Recognition of a DUF3791 domain-containing protein by an antibody Fv

The target, a DUF3791 domain-containing protein from Bacillota: MSEKEEILFMQTRLIRLAAEEWKLSMDKVLSLFKQAKVLDYIEKAYGIFHCEGDEAVLQDVEEYIDSKGLKIHA

The starting Fv: VH: EVQLVESGGGLVQPGGSLRLSCAASGFDFEYFKIHWVRQAPGKGLEWVASIRAVGDVISYADSVKGRFTISADTSKNTAYLQMNSLRAEDTAVYYCARLLTYISEAARGLGDIFGGYWGQGTLVTVSS VL: DIQMTQSPSSLSASVGDRVTITCRASQSIKDFFAWYQQKPGKAPKLLIYSASYLQSGVPSRFSGSRSGTDFTLTISSLQPEDFATYYCQQKRGSPVTFGQGTKVEIK

Structure prediction before any mutation:
């Protein structure tokens, strides 16, 4: 499995996990991820994220979104 | 060998400013979250701020928001803490650190690579 | 904010004793938890990460466990070099928070 495929799988898992953990619709999660460019962030940080596990990555993504001035729960 | 070296501490009057530096070596600086953690004399550890250069992810403790600014220069592998409007309660030893709290089961055993490392600390004294 | 309540604040023990230090999180933090050791005049040193995993170079007499929001550091047989202050730390949420510390002193 190529690294690009592994990154895509993590991005997909994080979208699902965010919807579940934040109790948001998939559409709201995708909109937020687009606004903050979360998928790009996951790709850039993959070297660390693949060692942390999905729940830790989601917590990091929450902090990242907050640092961009966006609110997960408005 | 992972090393973090703080500098820039000293004596400053209330309302003054000081800039701390954290020079990093032995790891891919831009990918790791760098933290500032302080310890007042005889007291416990208090987290201050963090930055991950990848993504420009910055966070602050409420006690320092609006007064302190964390930044990084990846060309120099150095993080900075600009401290403005200093108060007596900011008196502390300031550490820069990589904080290792959790890694996945599959990556366990790589603690040396992703391990938690702290600098020696630099003393900031805010006093008239 | 997630509060970390550490107990006891200090304890006295003899070499060879089994020592237990606890830390309680104010809400679920899963395994996003670490233990640190700090000696006077020195920076903290990581002992345990992911609640129960020993950092490389840490003696096996140290162990960590979690039950819900309760975290335990155990030293199975206290050695002279273990007299220090111990801190717990969480990073499930922002801000990162530490317990207030436990000073382990020689009896």
């Amino acid at each position: 499995m190529s690294e690009k495929e592994e990154i895509l799988f993590m991005q997909t898992r994080l979208i699902r996990l965010a919807a579940e953990e934040w109790k948001l619709s998939m559409d709201k999660v995708l909109s937020l991820f687009k606004q903050a460019k979360v998928l790009d962030y996951i790709e850039k940080a993959y070297g660390i994220f693949h060692c942390e596990g999905d729940e830790a990555v989601l917590q990091d993504v929450e902090e990242y979104i907050d640092s961009k001035g966006l609110k997960i729960h408005a | 060998e992972v090393q973090l070296v703080e500098s820039g501490g000293g004596l400053v009057q209330p309302g003054g400013s000081l800039r701390l530096s954290c020079a990093a070596s032995g790891f891919d600086f831009e990918y790791f979250k760098i933290h500032w953690v302080r310890q007042a004399p005889g007291k416990g550890l208090e987290w201050v701020a963090s930055i991950r250069a990848v993504g420009d992810v910055i966070s602050y403790a409420d006690s320092v928001k609006g007064r302190f600014t964390i930044s990084a220069d990846t060309s120099k592998n150095t993080a900075y803490l600009q401290m403005n409007s200093l108060r007596a309660e900011d008196t502390a030893v300031y550490y820069c650190a990589r904080l290792l709290t959790y890694i996945s089961e599959a990556a366990r055993g790589l603690g040396d690579i992703f391990g938690g490392y702290w600098g020696q600390g630099t003393l900031v004294t805010v006093s008239s | 904010d997630i509060q970390m309540t550490q107990s006891p604040s200090s304890l006295s023990a003899s070499v060879g004793d089994r020592v237990t230090i606890t830390c309680r999180a104010s809400q679920s933090i899963k395994d996003f938890f670490a233990w640190y050791q700090q000696k006077p005049g020195k920076a903290p040193k990581l002992l345990i990460y992911s609640a129960s995993y020993l950092q490389s170079g840490v003696p096996s007499r140290f162990s960590g466990s979690r039950s819900g929001t309760d975290f335990t550091l155990t030293i199975s047989s206290l050695q002279p070099e273990d007299f220090a202050t111990y801190y717990c730390q969480q990073k499930r949420g922002s801000p990162v928070t530490f317990g207030q510390g436990t000073k382990v002193e020689i009896k």

The site is largely helical. It combines a nonpolar patch around Tyr41, Ala45, Ile48 and Cys51 with an acidic stretch that includes Glu52, Glu55, Asp60 and Glu63. Binder residues are marked VH or VL, and unmarked residues belong to the target. Numbering is sequential along each chain, not by an antibody scheme.

All structures and outcomes here are computed, and none comes from an assay. Each variant is made from the baseline, the best design so far, and compared with it.

1. VL phenylalanine 32 to arginine is worth a look, because it is predicted to impair binding. The ring lies against Glu55 and Ala56, whereas arginine only grazes Glu55 and Gln59. A complementary charge apparently cannot replace the packing of a flat ring.

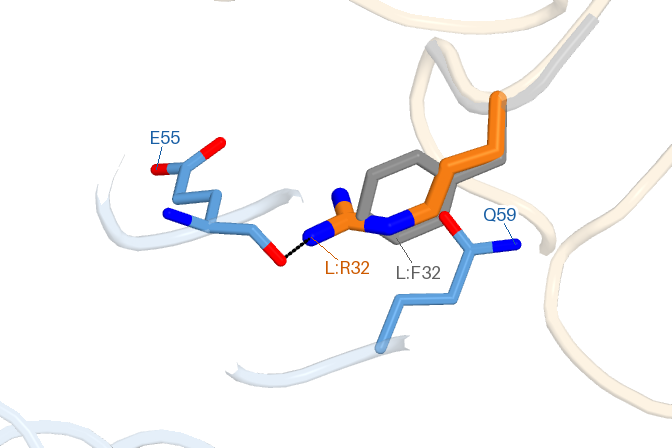
VL phenylalanine 32 to arginine near Glu55 and Gln59, with the old binder laid onto the new pose (old side chain gray, new orange, target blue). In every panel, a dashed line is a polar contact in that particular model; only those that persist from model to model count as bonds in the text.

2. Were the binder to take on VH lysine 33 to leucine and VH phenylalanine 114 to tyrosine, the expected result would be little change in binding. Leucine gives up salt bridges to Asp60 and Glu63, while tyrosine keeps the packing against Ile48 and Cys51. The bridges seem dispensable, unless tyrosine offsets their loss. Neither swap is kept.

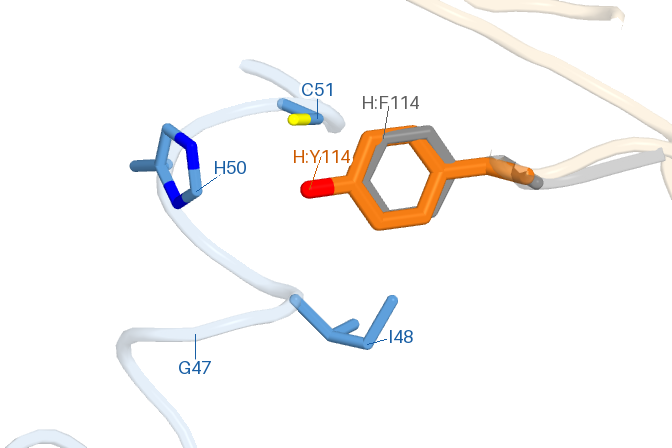
VH phenylalanine 114 to tyrosine, with Gly47, Ile48, His50 and Cys51.

3. VH glycine 55 to histidine with VL phenylalanine 32 to aspartate gives a far poorer predicted binder. In the baseline, the glycine backbone hydrogen-bonds to Lys68 and the ring covers Glu55 and Ala56. The variant cannot be placed reliably, so crowding by histidine and repulsion between aspartate and Glu55 remain conjectures.

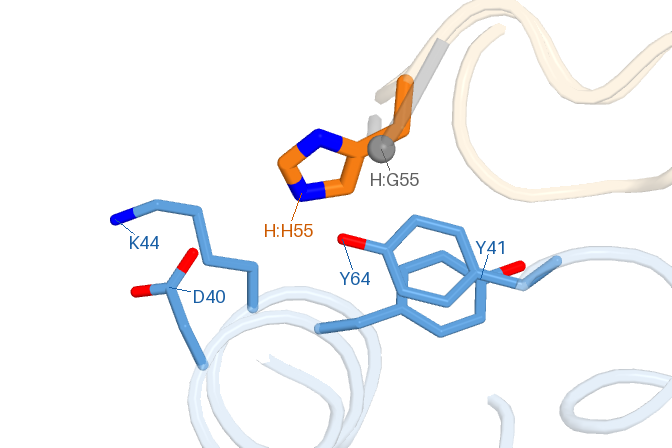
VH glycine 55 to histidine, with Asp40, Tyr41, Lys44 and Tyr64.

4. With VH glycine 55 to threonine and VH serine 59 to aspartate, the modelled association deteriorates sharply. No dependable pose emerges. Branched threonine may distort the backbone that reaches Lys68, and aspartate puts a negative charge where serine hydrogen-bonds to Glu63. Either could be responsible.

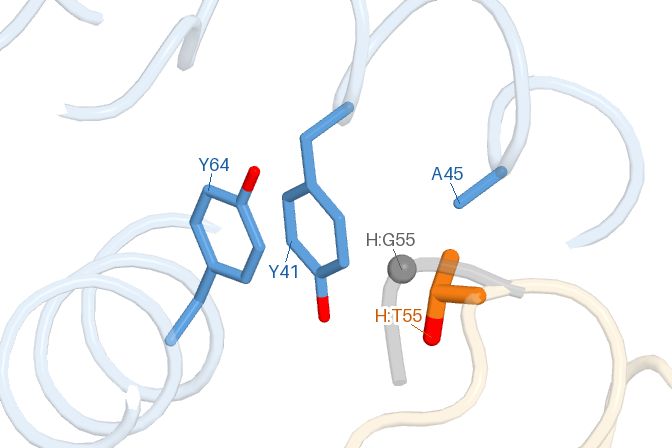
VH glycine 55 to threonine, with Tyr41, Ala45 and Tyr64.

5. For VH phenylalanine 32 to methionine with VH arginine 52 to tryptophan, the computed binding outlook is strongly negative. The original ring rests on Ile48, and the arginine both hydrogen-bonds to Tyr41 and pairs with Asp60. The new geometry is uncertain, but neutral tryptophan cannot supply that salt bridge, which may be part of the cost.

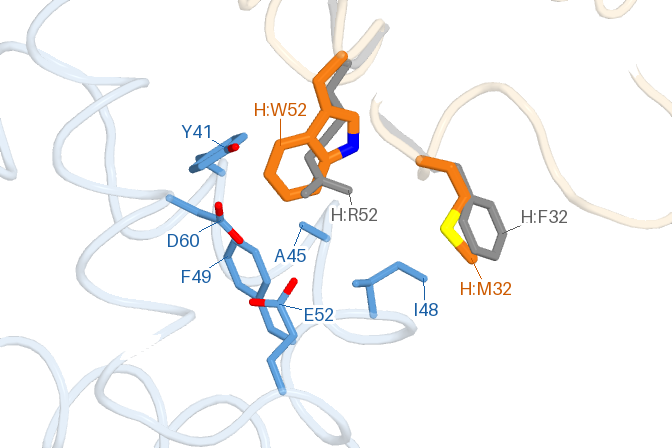
VH arginine 52 to tryptophan and VH phenylalanine 32 to methionine, with Tyr41, Ile48, Phe49 and Asp60.

6. Predicted affinity after VL arginine 92 to asparagine stands about level with the baseline. A backbone hydrogen bond to Gln59 gives way to hydrogen bonding and packing by asparagine on the same residue. VH Ser104 gains a backbone bond to Glu52 and VL Phe32 reaches Gln59, without evident benefit. The starting design remains the baseline.

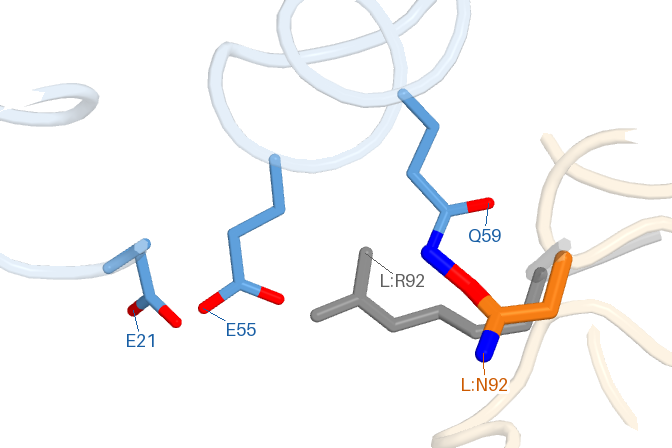
VL arginine 92 to asparagine, with Glu21, Glu55 and Gln59.

7. VH lysine 33 to histidine with VH valine 57 to methionine merits attention, because it weakens modelled binding. The lysine pairs with Asp60 and Glu63, and the valine nestles among Tyr41, Glu63 and Tyr64. Their replacements cannot be located with confidence. Since variant 2 tolerates losing the lysine, suspicion falls on the fit of histidine or the length of methionine.

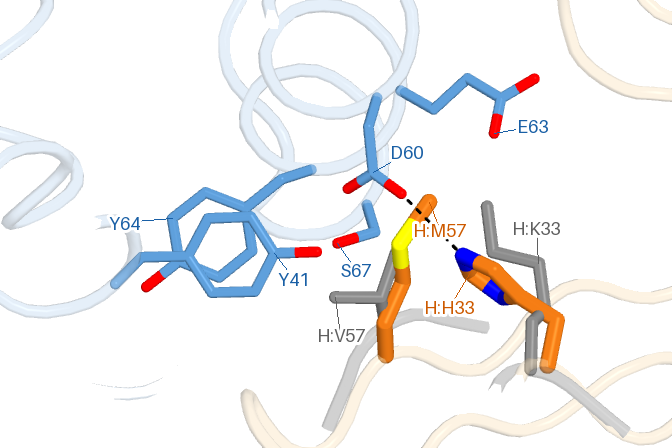
VH valine 57 to methionine and VH lysine 33 to histidine, with Tyr41, Asp60, Glu63 and Tyr64.

8. Were the binder to adopt VH phenylalanine 32 to arginine and VH serine 104 to tyrosine, the predicted result would be a loss of binding. Arginine still meets Ile48, but tyrosine trades the serine's hydrogen bonds to the Cys51 backbone for packing against Glu52 and Gly53. VH Tyr102 also leaves Glu52. New VL contacts with Glu21 and Gln59 apparently fail to compensate.

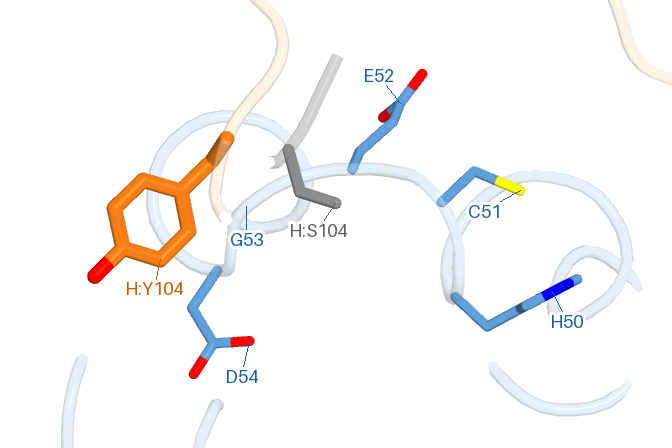
VH serine 104 to tyrosine, with the target segment from His50 to Asp54.

9. VH glycine 55 to serine with VL phenylalanine 32 to proline yields a poorer predicted binder. The Lys68 hydrogen bond and the ring's packing on Glu55 and Ala56 are both at stake, but there is no trustworthy pose to show their fate. Both swaps restrict the backbone and might reshape their loops.

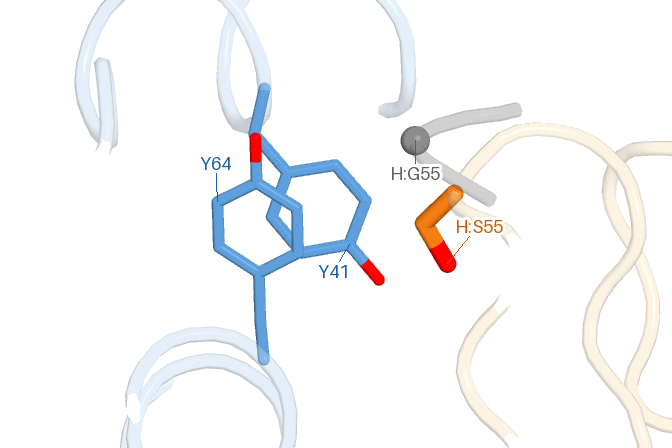
VH glycine 55 to serine, with Tyr41 and Tyr64.

10. With VH lysine 33 to glutamine and VH valine 54 to isoleucine, the modelled association improves. Glutamine replaces two salt bridges with a hydrogen bond to Glu63. Isoleucine meets Tyr41, Lys44 and Ala45 as valine does, perhaps filling the space better with its extra carbon. Elsewhere, VH Ser104 shifts its backbone bond from Cys51 to Glu52 and VL Lys30 pairs with Glu21, while VH Arg52 and VH Tyr102 lose some packing. Both swaps enter the baseline.

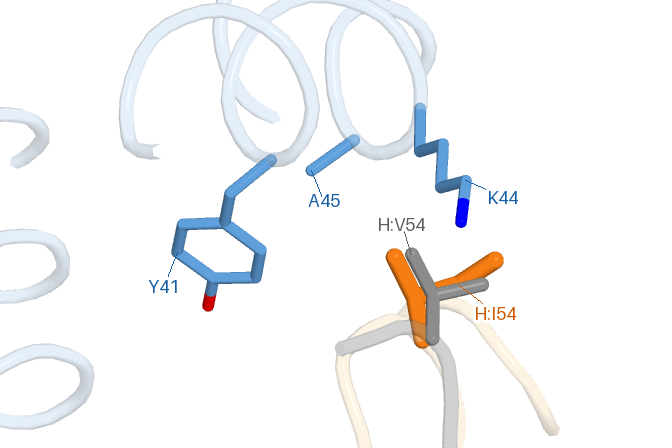
VH valine 54 to isoleucine, with Tyr41, Lys44 and Ala45.

11. For VH arginine 52 to valine, the computed binding outlook is strongly negative. The complex has no reliable pose, and short, nonpolar valine can reproduce neither the hydrogen bond to Tyr41 nor the salt bridge to Asp60. Made alone, this swap points to the arginine as an anchor.

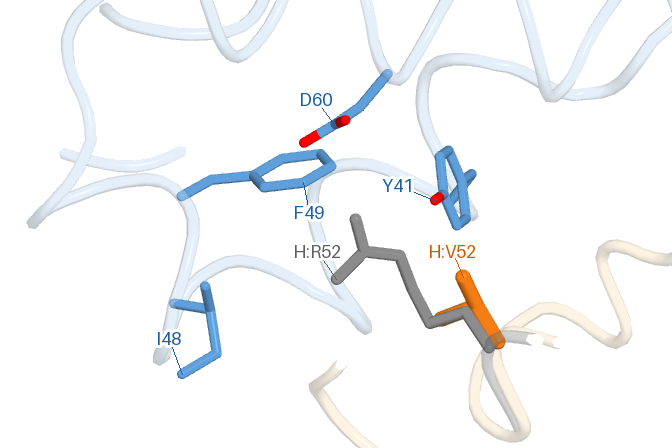
VH arginine 52 to valine, with Tyr41, Ile48, Phe49 and Asp60.

12. Predicted affinity after VH alanine 107 to aspartate and VL phenylalanine 32 to tyrosine stands below that of the baseline. Alanine touches Glu52, whereas aspartate lies against Cys51, possibly avoiding the like charge. Tyrosine keeps Glu55 and Ala56 but exchanges Gln59 for Gly53. VH Arg52 also loses its bond to Tyr41, and VH Ile54 its contact with Ala45, so the cost may be partly indirect.

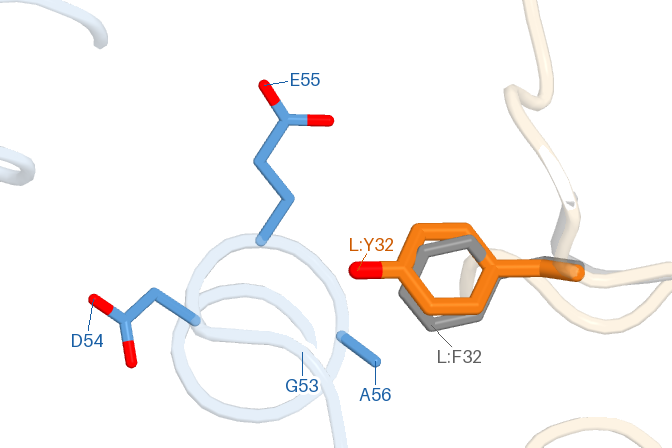
VL phenylalanine 32 to tyrosine near Gly53, Asp54, Glu55 and Ala56, with the old binder laid onto the new pose.

13. VH isoleucine 54 to leucine with VH serine 59 to aspartate is instructive, because it severely impairs predicted binding. Leucine holds Lys44 and Ala45 but loses Tyr41. Aspartate forfeits the hydrogen bond to Glu63 and finds no lasting partner. Its presence in variant 4 too suggests charge repulsion, though neither variant isolates it.

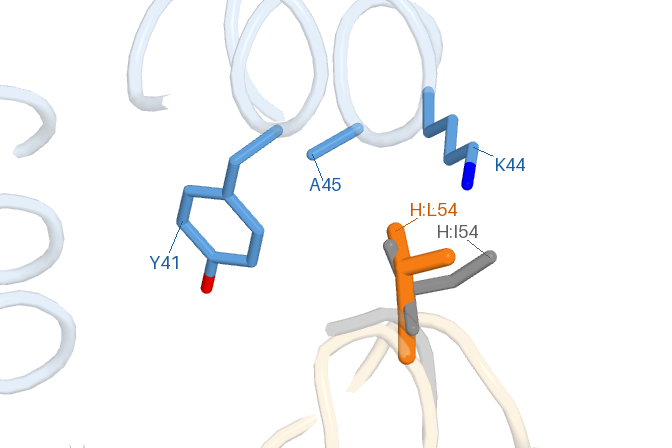
VH isoleucine 54 to leucine, with Tyr41, Lys44 and Ala45.

14. Were the binder to take on VL proline 95 to threonine, the expected result would be a large improvement in binding. Neither residue steadily touches the target, so local contacts do not explain it. VH Ser104 gains hydrogen bonds to the Gly53 backbone and to both backbone and side chain of Glu55, while VH Ser59 loses its bond to Glu63. Releasing proline's constraint may let the loops settle differently. This variant becomes the baseline.

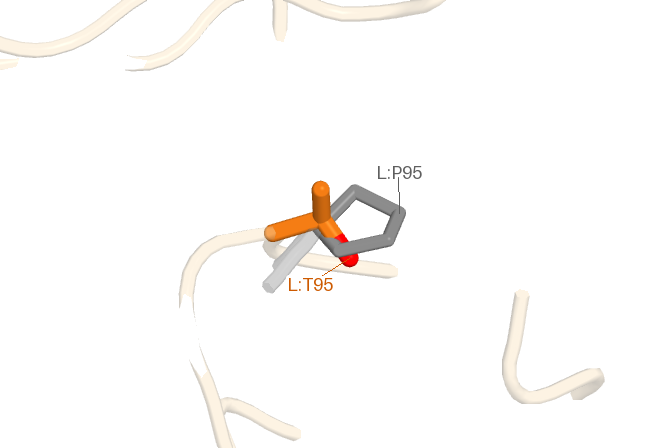
VL proline 95 to threonine, with no target residue near enough to draw.

15. VH serine 59 to tyrosine makes a far poorer predicted binder. Serine now only brushes Glu63, whereas tyrosine packs against Glu63 and Ser67 and hydrogen-bonds to their backbones and to Asp66. VL Lys91, however, loses a backbone bond to Gln59. The contacts hardly explain so large a decline, although the bulky ring may disturb how the Fv sits.

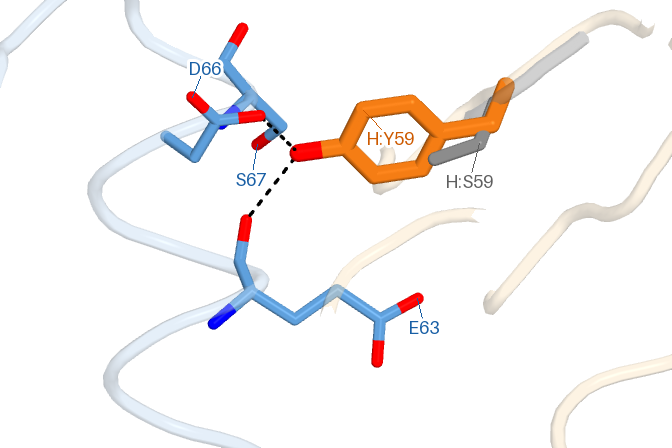
VH serine 59 to tyrosine, with Glu63, Asp66 and Ser67.

16. With VH valine 57 to isoleucine, the modelled association deteriorates sharply. Both side chains lie against Tyr41, Glu63 and Tyr64, but the hydrogen bonds from VH Gln33 to Glu63 and from VH Arg52 to Tyr41 disappear. The space seems already full, so that one added carbon displaces partners shared with neighboring residues.

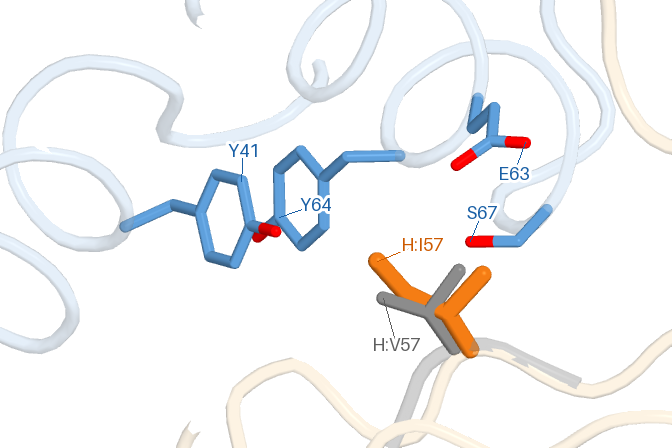
VH valine 57 to isoleucine, with Tyr41, Glu63, Tyr64 and Ser67.

17. For VH tyrosine 31 to serine with VH leucine 110 to arginine, the computed binding outlook is positive. Tyrosine covers Ala45, Gly47 and Ile48, of which serine keeps only Ile48. Arginine merely skims Cys51, against which leucine packs. Reduced contact does not explain the gain, though added positive charge may suit this acidic target. Both swaps join the baseline.

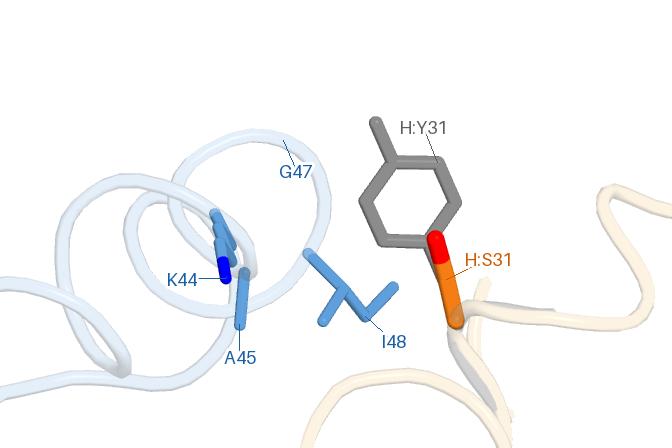
VH tyrosine 31 to serine, with Lys44, Ala45, Gly47 and Ile48.

18. Predicted affinity after VH isoleucine 54 to valine stands below that of the baseline. Valine still meets Tyr41, Lys44 and Ala45, but VH Ile103 loses Glu52, and VH Ser104 loses its hydrogen bond and packing with Gly53. This reversal isolates one swap of variant 10 and suggests that the extra carbon helps seat the wider interface. Isoleucine stays.

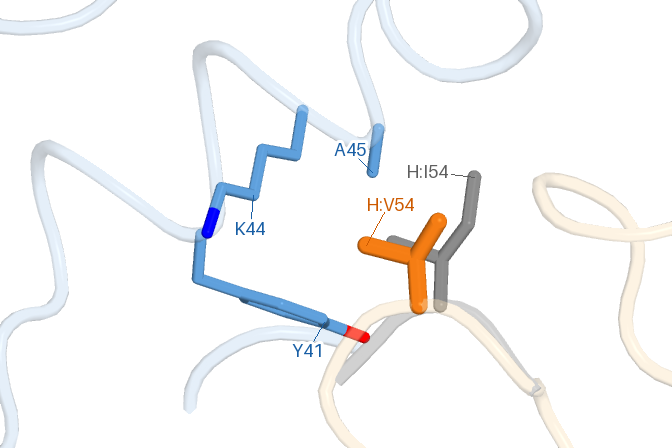
VH isoleucine 54 to valine, with Tyr41, Lys44 and Ala45.

The best design is variant 17, predicted to bind far better than the start and modelled with a confident interface. It carries forward VH Ser31, VH Gln33, VH Ile54, VH Arg110 and VL Thr95.

Its sequence: VH: EVQLVESGGGLVQPGGSLRLSCAASGFDFESFQIHWVRQAPGKGLEWVASIRAIGDVISYADSVKGRFTISADTSKNTAYLQMNSLRAEDTAVYYCARLLTYISEAARGRGDIFGGYWGQGTLVTVSS VL: DIQMTQSPSSLSASVGDRVTITCRASQSIKDFFAWYQQKPGKAPKLLIYSASYLQSGVPSRFSGSRSGTDFTLTISSLQPEDFATYYCQQKRGSTVTFGQGTKVEIK

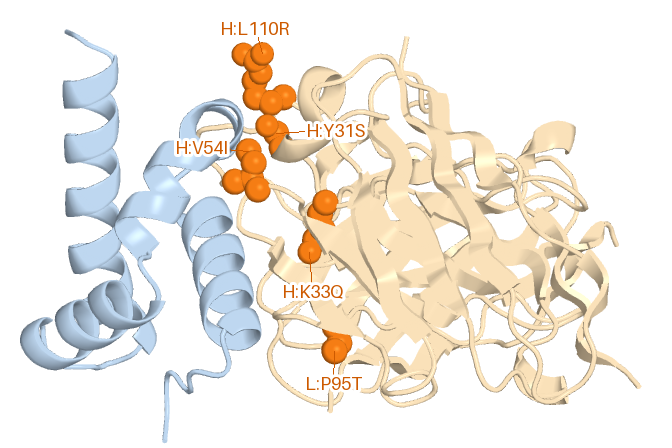
The final complex, with the target pale blue, the binder pale orange and side chains that differ from the start as orange spheres.

The predictions favor a binder that holds Tyr41 and Asp60 through VH Arg52, supported by closely sized branched side chains: isoleucine at VH 54 and valine at VH 57. At VH 104, a small hydroxyl-bearing residue appears well suited to bonding with the target backbone from Glu52 to Ala56. The favored design keeps aromatic rings at VH 32 and VH 114 against Ile48, and at VL 32 against Gln59. Neutral glutamine serves at VH 33 opposite Glu63, and threonine is preferred to proline at VL 95 despite making no steady contact.

The predictions disfavor removing VH Arg52, enlarging VH Val57, placing tyrosine at VH 59 and exchanging the VL Phe32 ring for arginine. With less certainty, because these swaps come only in pairs, they also discourage replacing VH Gly55 and bringing aspartate up to the target's acidic face.